Mutating a nanobody against a sigma factor region 4 domain

The starting design is a 113-residue nanobody that sets all three CDR loops against a mostly helical surface of its target, an RNA polymerase sigma factor 70 region 4 type 2 domain-containing protein from Bacteroidota. All structures and outcomes here are computed predictions, and real binding may differ.

Target sequence: MLNKIIKMKQVIDSLPPKCREIIIMNKLQGVKYKDIAEHRGISVKTVESQMRIAFNKIREAFKEDYALMFLMFG

Starting design: DVQLVESGGGLVQPGGSLRLSCAASESLSKNKPMAWYRQGPGEQRELVAVILKGNITAYADSVKGRFTISRDNAKNMVYLLMSNLRPEDTAVYYCNRLWTEPWGQGTQVTVSS

Predicted complex (target, then binder):
């Protein structure tokens, strides 16, 4: 399992910087969308759009591992 | 911002045990992944243990069967129980939310006869 978690870090590191920062702040650090939007000087709709892009890329890499996705991001 | 303070390190003989503690300054987001890392002399920081949602755990192969990560959400604490310690476990140990900055001071573990 730890090797999969490390591999997921590599996928996250390969994301466009906007997406990467947003998924880390929200899903790992617990920062709410509106606070991310304020910090970045963007709209909440933009945060939502960037999160969708990030998750689509992560799902492509780990689509058969729904349990890991839930344990990390759920 | 959450501050994390590691403690419980020290000098121990090979085969010995230590329990590291990680105290948060305020409530951690519940069920977010928490981790212990270590950095040995001249090495990069490496992930050694993770605790995920539902207290599901994962370990680096080098520590599996010897280290146990746990947490107490009511006390805002994360622990690393280390047993059967080896000289190669000598490092500064850091606690943090998974892949998150900033880092605390860490706690030094030295395994030497």
């Amino acid at each position: 399992m730890l090797n999969k978690i490390i591999k997921m870090k590599q996928v996250i590191d390969s994301l466009p910087p906007k997406c990467r920062e947003i998924i880390i702040m929200n899903k790992l650090q617990g920062v709410k969308y509106k606070d991310i939007a304020e910090h970045r000087g963007i709209s909440v709709k933009t945060v939502e759009s960037q999160m969708r892009i990030a998750f689509n890329k992560i799902r492509e890499a780990f689509k058969e591992d729904y349990a890991l996705m839930f344990l990390m991001f759920g | 911002d959450v501050q994390l303070v590691e403690s419980g390190g020290g000098l121990v003989q090979p085969g010995g045990s230590l329990r590291l503690s990680c105290a948060a300054s305020e409530s951690l987001s519940k069920n977010k992944p928490m981790a212990w890392y270590r950095q040995g002399p001249g090495e990069q920081r490496e992930l050694v243990a993770v605790i995920l949602k539902g207290n599901i755990t994962a370990y680096a192969d080098s520590v599996k069967g010897r280290f146990t990560i746990s947490r107490d959400n009511a006390k805002n604490m994360v622990y690393l129980l280390m047993s059967n310690l080896r000289p190669e476990d000598t490092a500064v140990y850091y606690c943090n939310r998974l892949w998150t900055e900033p880092w605390g001071q860490g706690t030094q573990v030295t395994v030497s006869s």

Numbering is sequential along each chain and follows no antibody scheme. The binder's CDR1 lies against target Lys27, Leu28 and Met72, while CDR2 spans both ends of the target chain, around Leu2, Ile5 and Leu71. CDR3 places Trp99 in a largely nonpolar patch. Each design is made from the working design, the best so far.

1. L52I+A58I+W99V changes CDR2 Leu52, which touches target Ile5 and Leu71, and Ala58, beside target Met1 and Leu2. It also removes Trp99 from among target Ile5, Met8, Lys9, Ile12, Leu28 and Met72. The combination tends to worsen predicted binding and is dropped. Ile52 loses target Ile5, Ile58 gains it, and Val99 reaches only Lys9, Ile24 and Leu28. Valine may be too small for this patch.

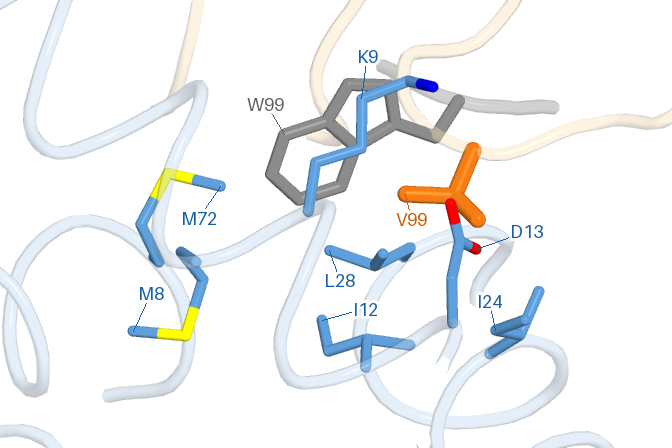
W99V, with the old side chain gray, the new one orange, and target residues including Lys9, Ile12 and Leu28 blue. These views use one predicted model apiece and draw its polar contacts as dashes; the text follows the consensus of the predictions, so the two can differ.

2. K32Y+K53R replaces CDR1 Lys32, hydrogen-bonded to the target Lys27 backbone, and CDR2 Lys53, which meets target Phe70, Leu71 and Gly74. If the pair goes ahead, the working design is expected to be matched, so it stays. Tyr32 rests on target Lys27, Leu28 and Gly30, and Arg53 on Leu71 and Gly74. New packing may offset lost hydrogen bonds.

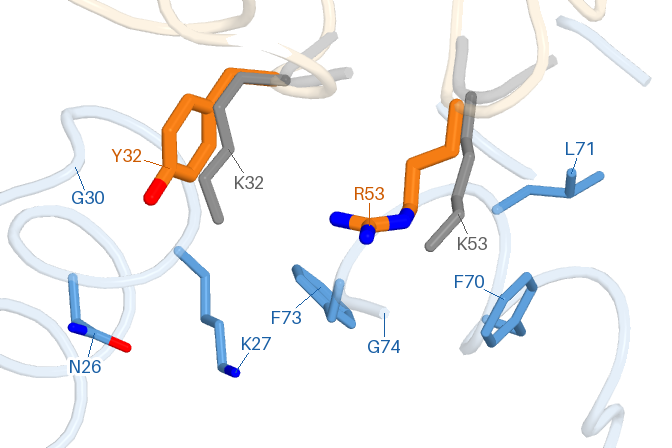
K32Y+K53R near target Lys27, Gly30, Leu71 and Gly74.

3. L52F+T57W+W99Y alters Leu52, next to target Ile5 and Leu71, CDR2 Thr57, which has no lasting contact, and Trp99 in the nonpolar patch. Predicted verdict: impaired binder, not kept. Phe52 adds target Met72 and Trp57 finds no partner. Tyr99 hydrogen-bonds to the target Ile5 backbone but gives up Met8 and Ile12, possibly a poor trade.

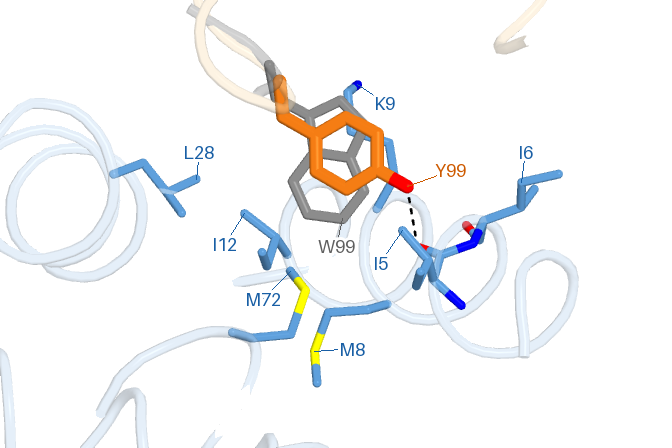
W99Y among target Ile5, Lys9, Leu28 and Met72.

4. Consider K32Y+G54F+W99F, which replaces Lys32 at target Lys27, the unengaged CDR2 Gly54, and Trp99 in its patch. It tends to improve predicted binding and becomes the working design. Tyr32 covers target Ile24, Leu28 and Gln29, and Phe54 reaches target Phe70. Phe99 sits among target Lys9, Ile12, Ile24, Leu28 and Met72, its backbone hydrogen-bonded to Arg20. Broader aromatic packing probably helps, though no single mutation can be credited.

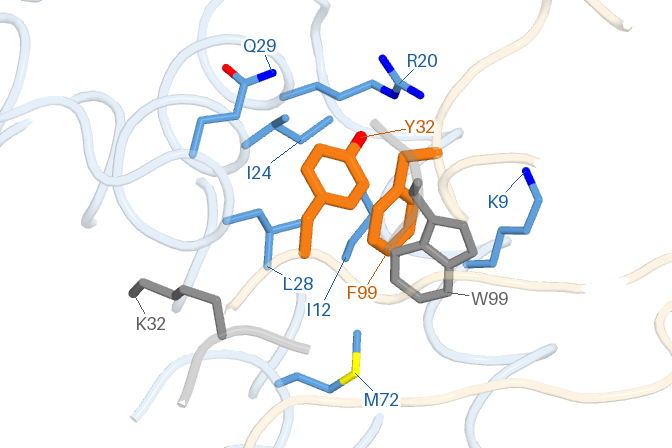
K32Y+W99F with target Ile12, Arg20, Ile24, Leu28 and Gln29.

5. K53L+A58L+L98E changes Lys53, at target Leu71 and Gly74, Ala58, at target Met1 and Leu2, and CDR3 Leu98, against target Ile5 and Lys9. If these go ahead, the working design is predicted to remain much the better binder. The variant has no reliable placement. Putting a charge against target Ile5 may contribute.

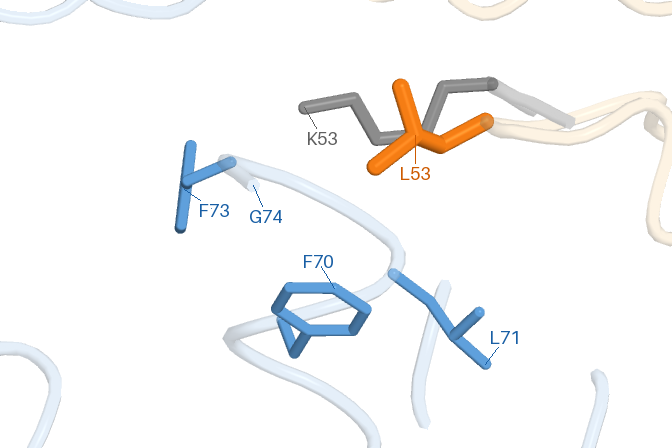
K53L beside target Phe70, Leu71, Phe73 and Gly74.

6. N31D+Y59L alters CDR1 Asn31, which grazes target Lys27 and Leu28, and CDR2 Tyr59, which grazes target Leu2. Predicted verdict: equivalent binder, not adopted. Asp31 holds no contact, Leu59 stays marginal, and binder Tyr32 trades target Ile24 and Gln29 for Lys27 and Gly30. Both mutated sites seem peripheral.

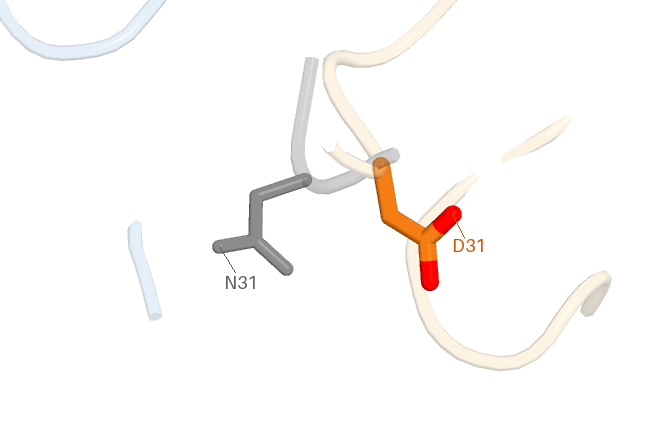
N31D, with the old binder laid onto the new pose and no target residue near enough to draw.

7. Consider Y32N+L98P+F99G, which removes the binder's rings around target Ile24 and Leu28 and its leucine at target Ile5 and Lys9. Predicted binding worsens greatly, and the set is dropped. No dependable pose emerges. Lost nonpolar surface is a likely cause, and proline and glycine may also reshape CDR3.

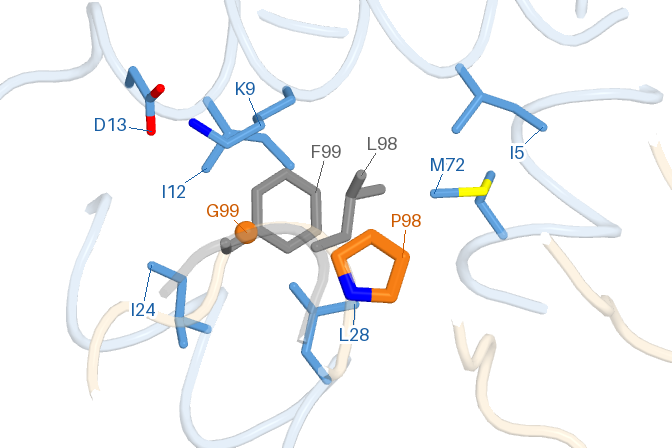
L98P+F99G near target Ile5, Lys9, Ile24 and Leu28.

8. P33Y+L52E+R97K changes CDR1 Pro33, on target Leu28 and Met72, Leu52, on target Ile5 and Leu71, and CDR3 Arg97, just within reach of target Gln29. With these in place, the working design is expected to stay far ahead. The binder's position becomes uncertain. Tyrosine may crowd the proline's site, and glutamate probably suits its nonpolar neighbors poorly.

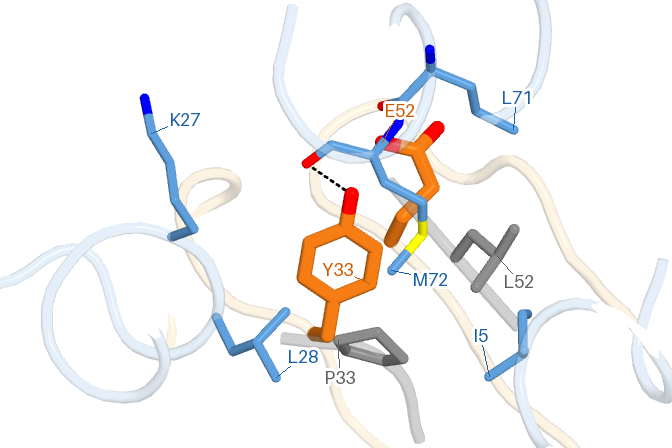
P33Y+L52E with target Ile5, Leu28, Leu71 and Met72.

9. L98V shortens the CDR3 side chain lying against target Ile5 and Lys9. Predicted verdict: impaired binder, so leucine stays. Val98 only skims those residues, and neighboring Phe99 exchanges target Ile24 for Met8. This lone mutation suggests that leucine's reach matters, both for its own packing and for seating the adjacent ring.

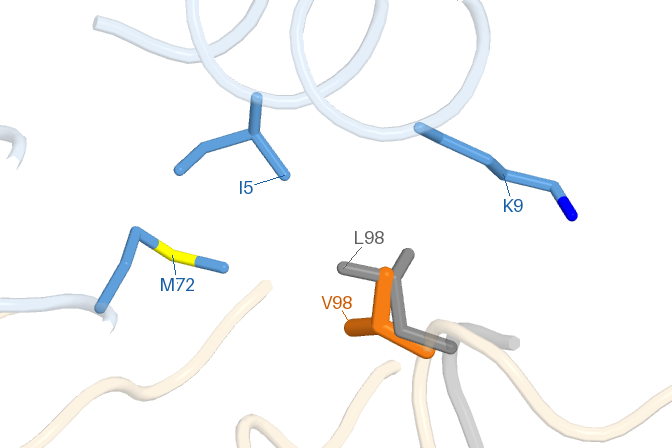
L98V beside target Ile5, Lys9 and Met72.

10. Consider L52Y+F99Y, which enlarges Leu52 at target Ile5 and Leu71 and adds a hydroxyl to Phe99 in the nonpolar patch. The pair sharply worsens predicted binding and is discarded. The pose is too uncertain to read contacts from. Extra bulk at 52 or a poorly accommodated hydroxyl at either site could be responsible.

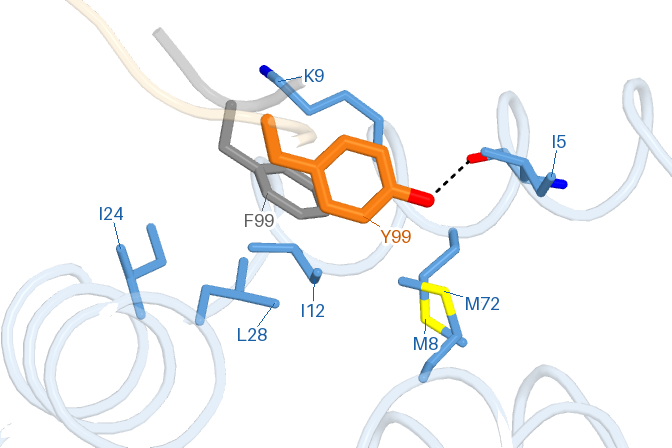
F99Y among target Lys9, Ile12, Ile24, Leu28 and Met72.

11. Y59L, now alone, replaces the CDR2 tyrosine that brushes target Leu2. If it goes ahead, the working design is matched in predicted binding, so tyrosine remains. Leu59 makes the same glancing contact, which suggests that the ring contributes little.

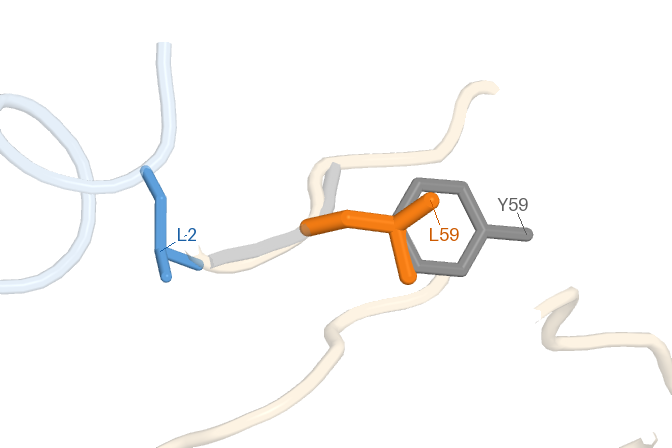
Y59L near target Leu2.

12. K53L+F99I replaces Lys53, which lies on target Leu71 and hydrogen-bonds to the Gly74 backbone, and Phe99 in its patch. Predicted verdict: impaired binder, not kept. Leu53 holds target Leu71 but loses Gly74. Ile99 retains target Ile12, Ile24 and Leu28 but loses Lys9, Met72 and the Arg20 hydrogen bond. Nonpolar character alone appears insufficient.

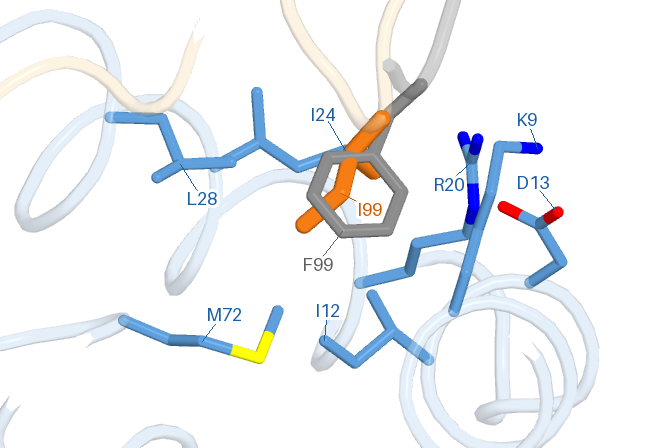
F99I among target Lys9, Ile12, Arg20, Ile24 and Leu28.

13. Consider Y32H+L98Q+F99N, which puts more polar side chains where Tyr32 and Phe99 meet target Ile24 and Leu28, and where Leu98 meets target Ile5 and Lys9. Predicted binding falls steeply, and the set is dropped. No trustworthy arrangement is found, plausibly because amides gain little by leaving water for a nonpolar surface.

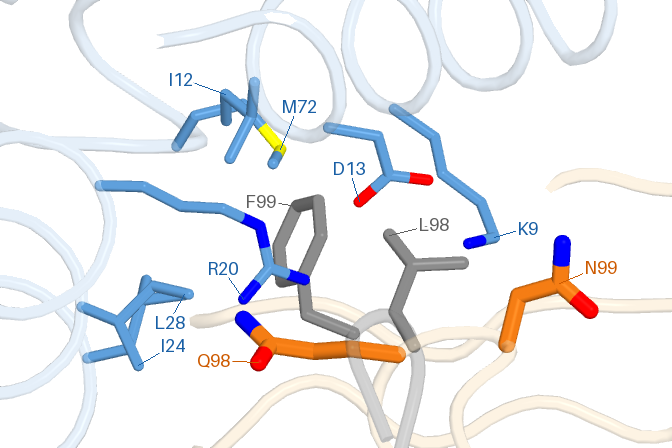
L98Q+F99N, with the variant laid onto the earlier design's pose, near target Lys9, Ile12 and Leu28.

14. L52D+R97Y changes Leu52, against target Ile5 and Leu71, and Arg97, at the edge of target Gln29. If both go ahead, the working design is predicted to remain the better binder by far. The pose shifts, Asp52 keeps only target Leu71, and Tyr97 has no stable partner. Binder Tyr32 and Pro33 also lose packing. A carboxylate between nonpolar side chains is the likelier cause.

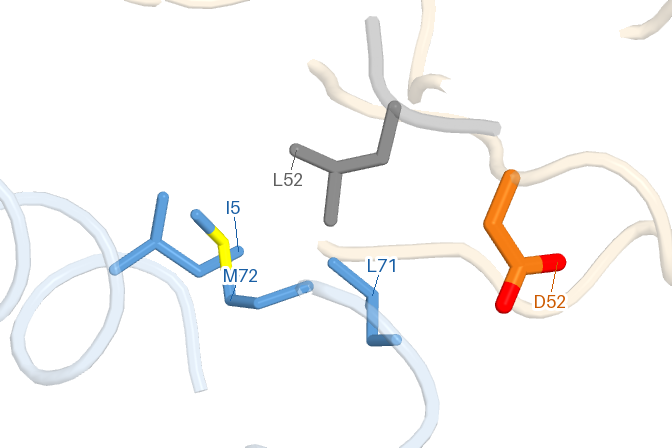
L52D beside target Ile5, Leu71 and Met72.

15. Y32R+L52Y+L98V alters Tyr32, on target Ile24, Leu28 and Gln29, and the binder's Leu52 and Leu98, both touching target Ile5. Predicted verdict: severely impaired binder, discarded. The complex cannot be modelled with confidence. L98V is already unfavorable alone, and the other mutations probably deepen the loss.

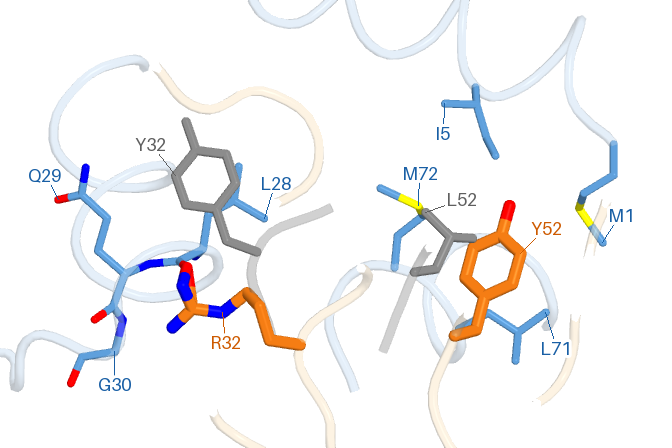
Y32R+L52Y with target Ile5, Leu28, Gln29 and Leu71.

16. Consider N31Q+Y32L+A58F, which changes the marginal Asn31, Tyr32 on target Ile24, Leu28 and Gln29, and Ala58 on target Met1 and Leu2. It tends to leave predicted binding alone and is not adopted. Gln31 is unengaged, Leu32 covers target Leu28, Gln29 and Gly30, and Phe58 meets target Met1 and Ile5. Hydrogen bonds are gained and lost elsewhere, perhaps in balance.

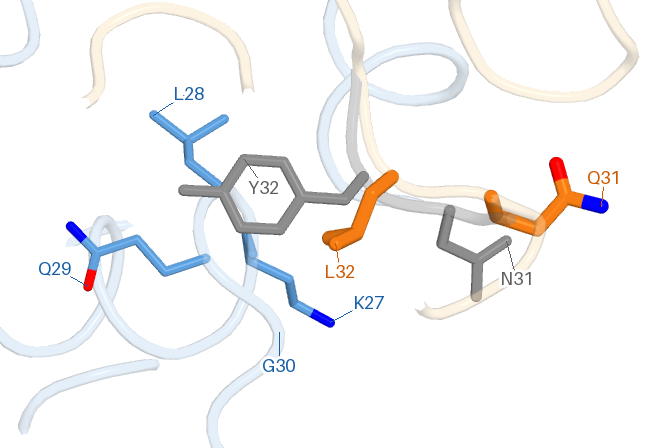
N31Q+Y32L, with the old binder laid onto the new pose, near target Lys27, Leu28, Gln29 and Gly30.

17. K53R, by itself, replaces the CDR2 lysine at target Leu71 and Gly74. If it goes ahead, the working design is predicted to be outperformed, so the mutation is carried forward. Arg53 hydrogen-bonds to the backbones of target Lys27, Leu71, Met72 and Phe73, and lies along Leu71, Phe73 and Gly74. Its guanidinium group can probably bridge carbonyls that lysine cannot. This network is absent in design 2, so the benefit may depend on the surrounding residues.

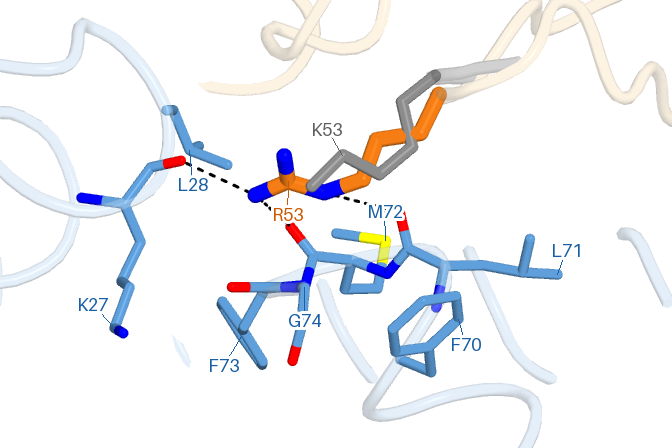
K53R with target Lys27, Leu71, Met72, Phe73 and Gly74.

18. L28I+T100S changes the binder's own Leu28, in CDR1, and Thr100, in CDR3, neither in sustained contact with the target. Predicted verdict: improved binder, and the new working design. Ile28 and Ser100 are likewise unengaged, so the contacts do not explain the gain.

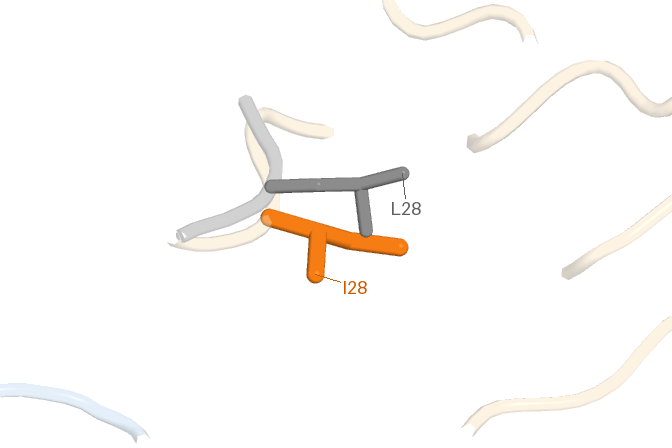
L28I in the binder, with no target residue close enough to draw.

19. Consider Y59L+F99E, which changes Tyr59, near target Leu2, and Phe99, in the nonpolar patch. The pair greatly worsens predicted binding and is dropped. Glu99 keeps target Ile24 and Leu28 and hydrogen-bonds to Gln29, but loses Lys9, Ile12, Met72 and Arg20. Since Y59L is neutral in design 11, exchanging the ring for a charge is the probable cause.

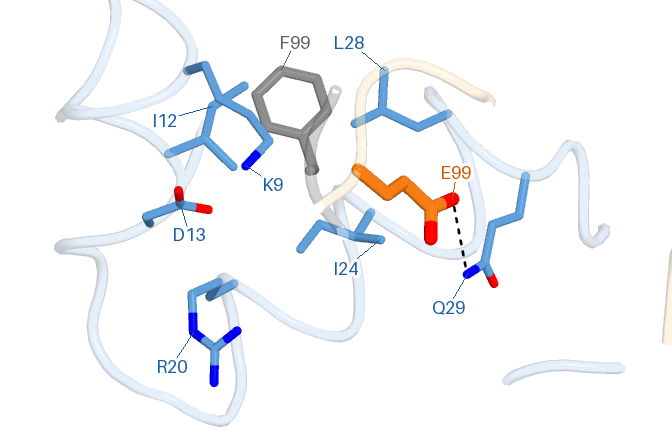
F99E among target Lys9, Ile12, Ile24, Leu28 and Gln29.

The best overall is design 18, carrying L28I+K32Y+K53R+G54F+W99F+T100S. It is predicted to bind far better than the starting design, with a confidently modelled interface.

Final design: DVQLVESGGGLVQPGGSLRLSCAASESISKNYPMAWYRQGPGEQRELVAVILRFNITAYADSVKGRFTISRDNAKNMVYLLMSNLRPEDTAVYYCNRLFSEPWGQGTQVTVSS

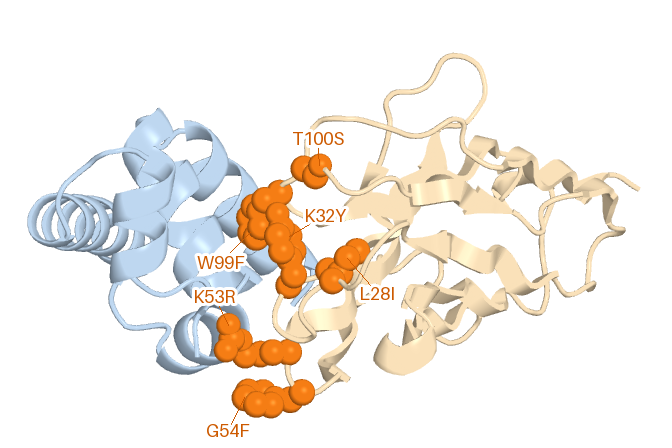
The whole final complex, with the target pale blue, the binder pale orange, and side chains that differ from the start as orange spheres.

Against this target, the predictions favor well-fitted nonpolar packing edged by hydrogen bonds to the target backbone. In CDR3, they prefer phenylalanine at 99, against target Lys9, Ile12, Ile24, Leu28 and Met72, with leucine at 98 to reach target Lys9. In CDR2, they favor leucine at 52 on target Ile5 and Leu71, and arginine at 53 to link the backbone of target Lys27 with that of Leu71 and Met72. Binder Phe54 on target Phe70 and binder Tyr32 over target Leu28 extend the packing, although neither is tested alone and leucine at 32 appears tolerated. The binder's Pro33, Leu47, Val50, Ile56 and Ala58 complete the nonpolar face, while positions 31 and 59 seem permissive. Its Ile28 and Ser100 are favored as a pair, for no evident structural reason.

The predictions disfavor shortening Leu98 to valine. They also disfavor designs with charged side chains at binder positions 52, 98 or 99, smaller or more polar ones at 99, or aromatic rings at 52, though that evidence comes from combined mutations.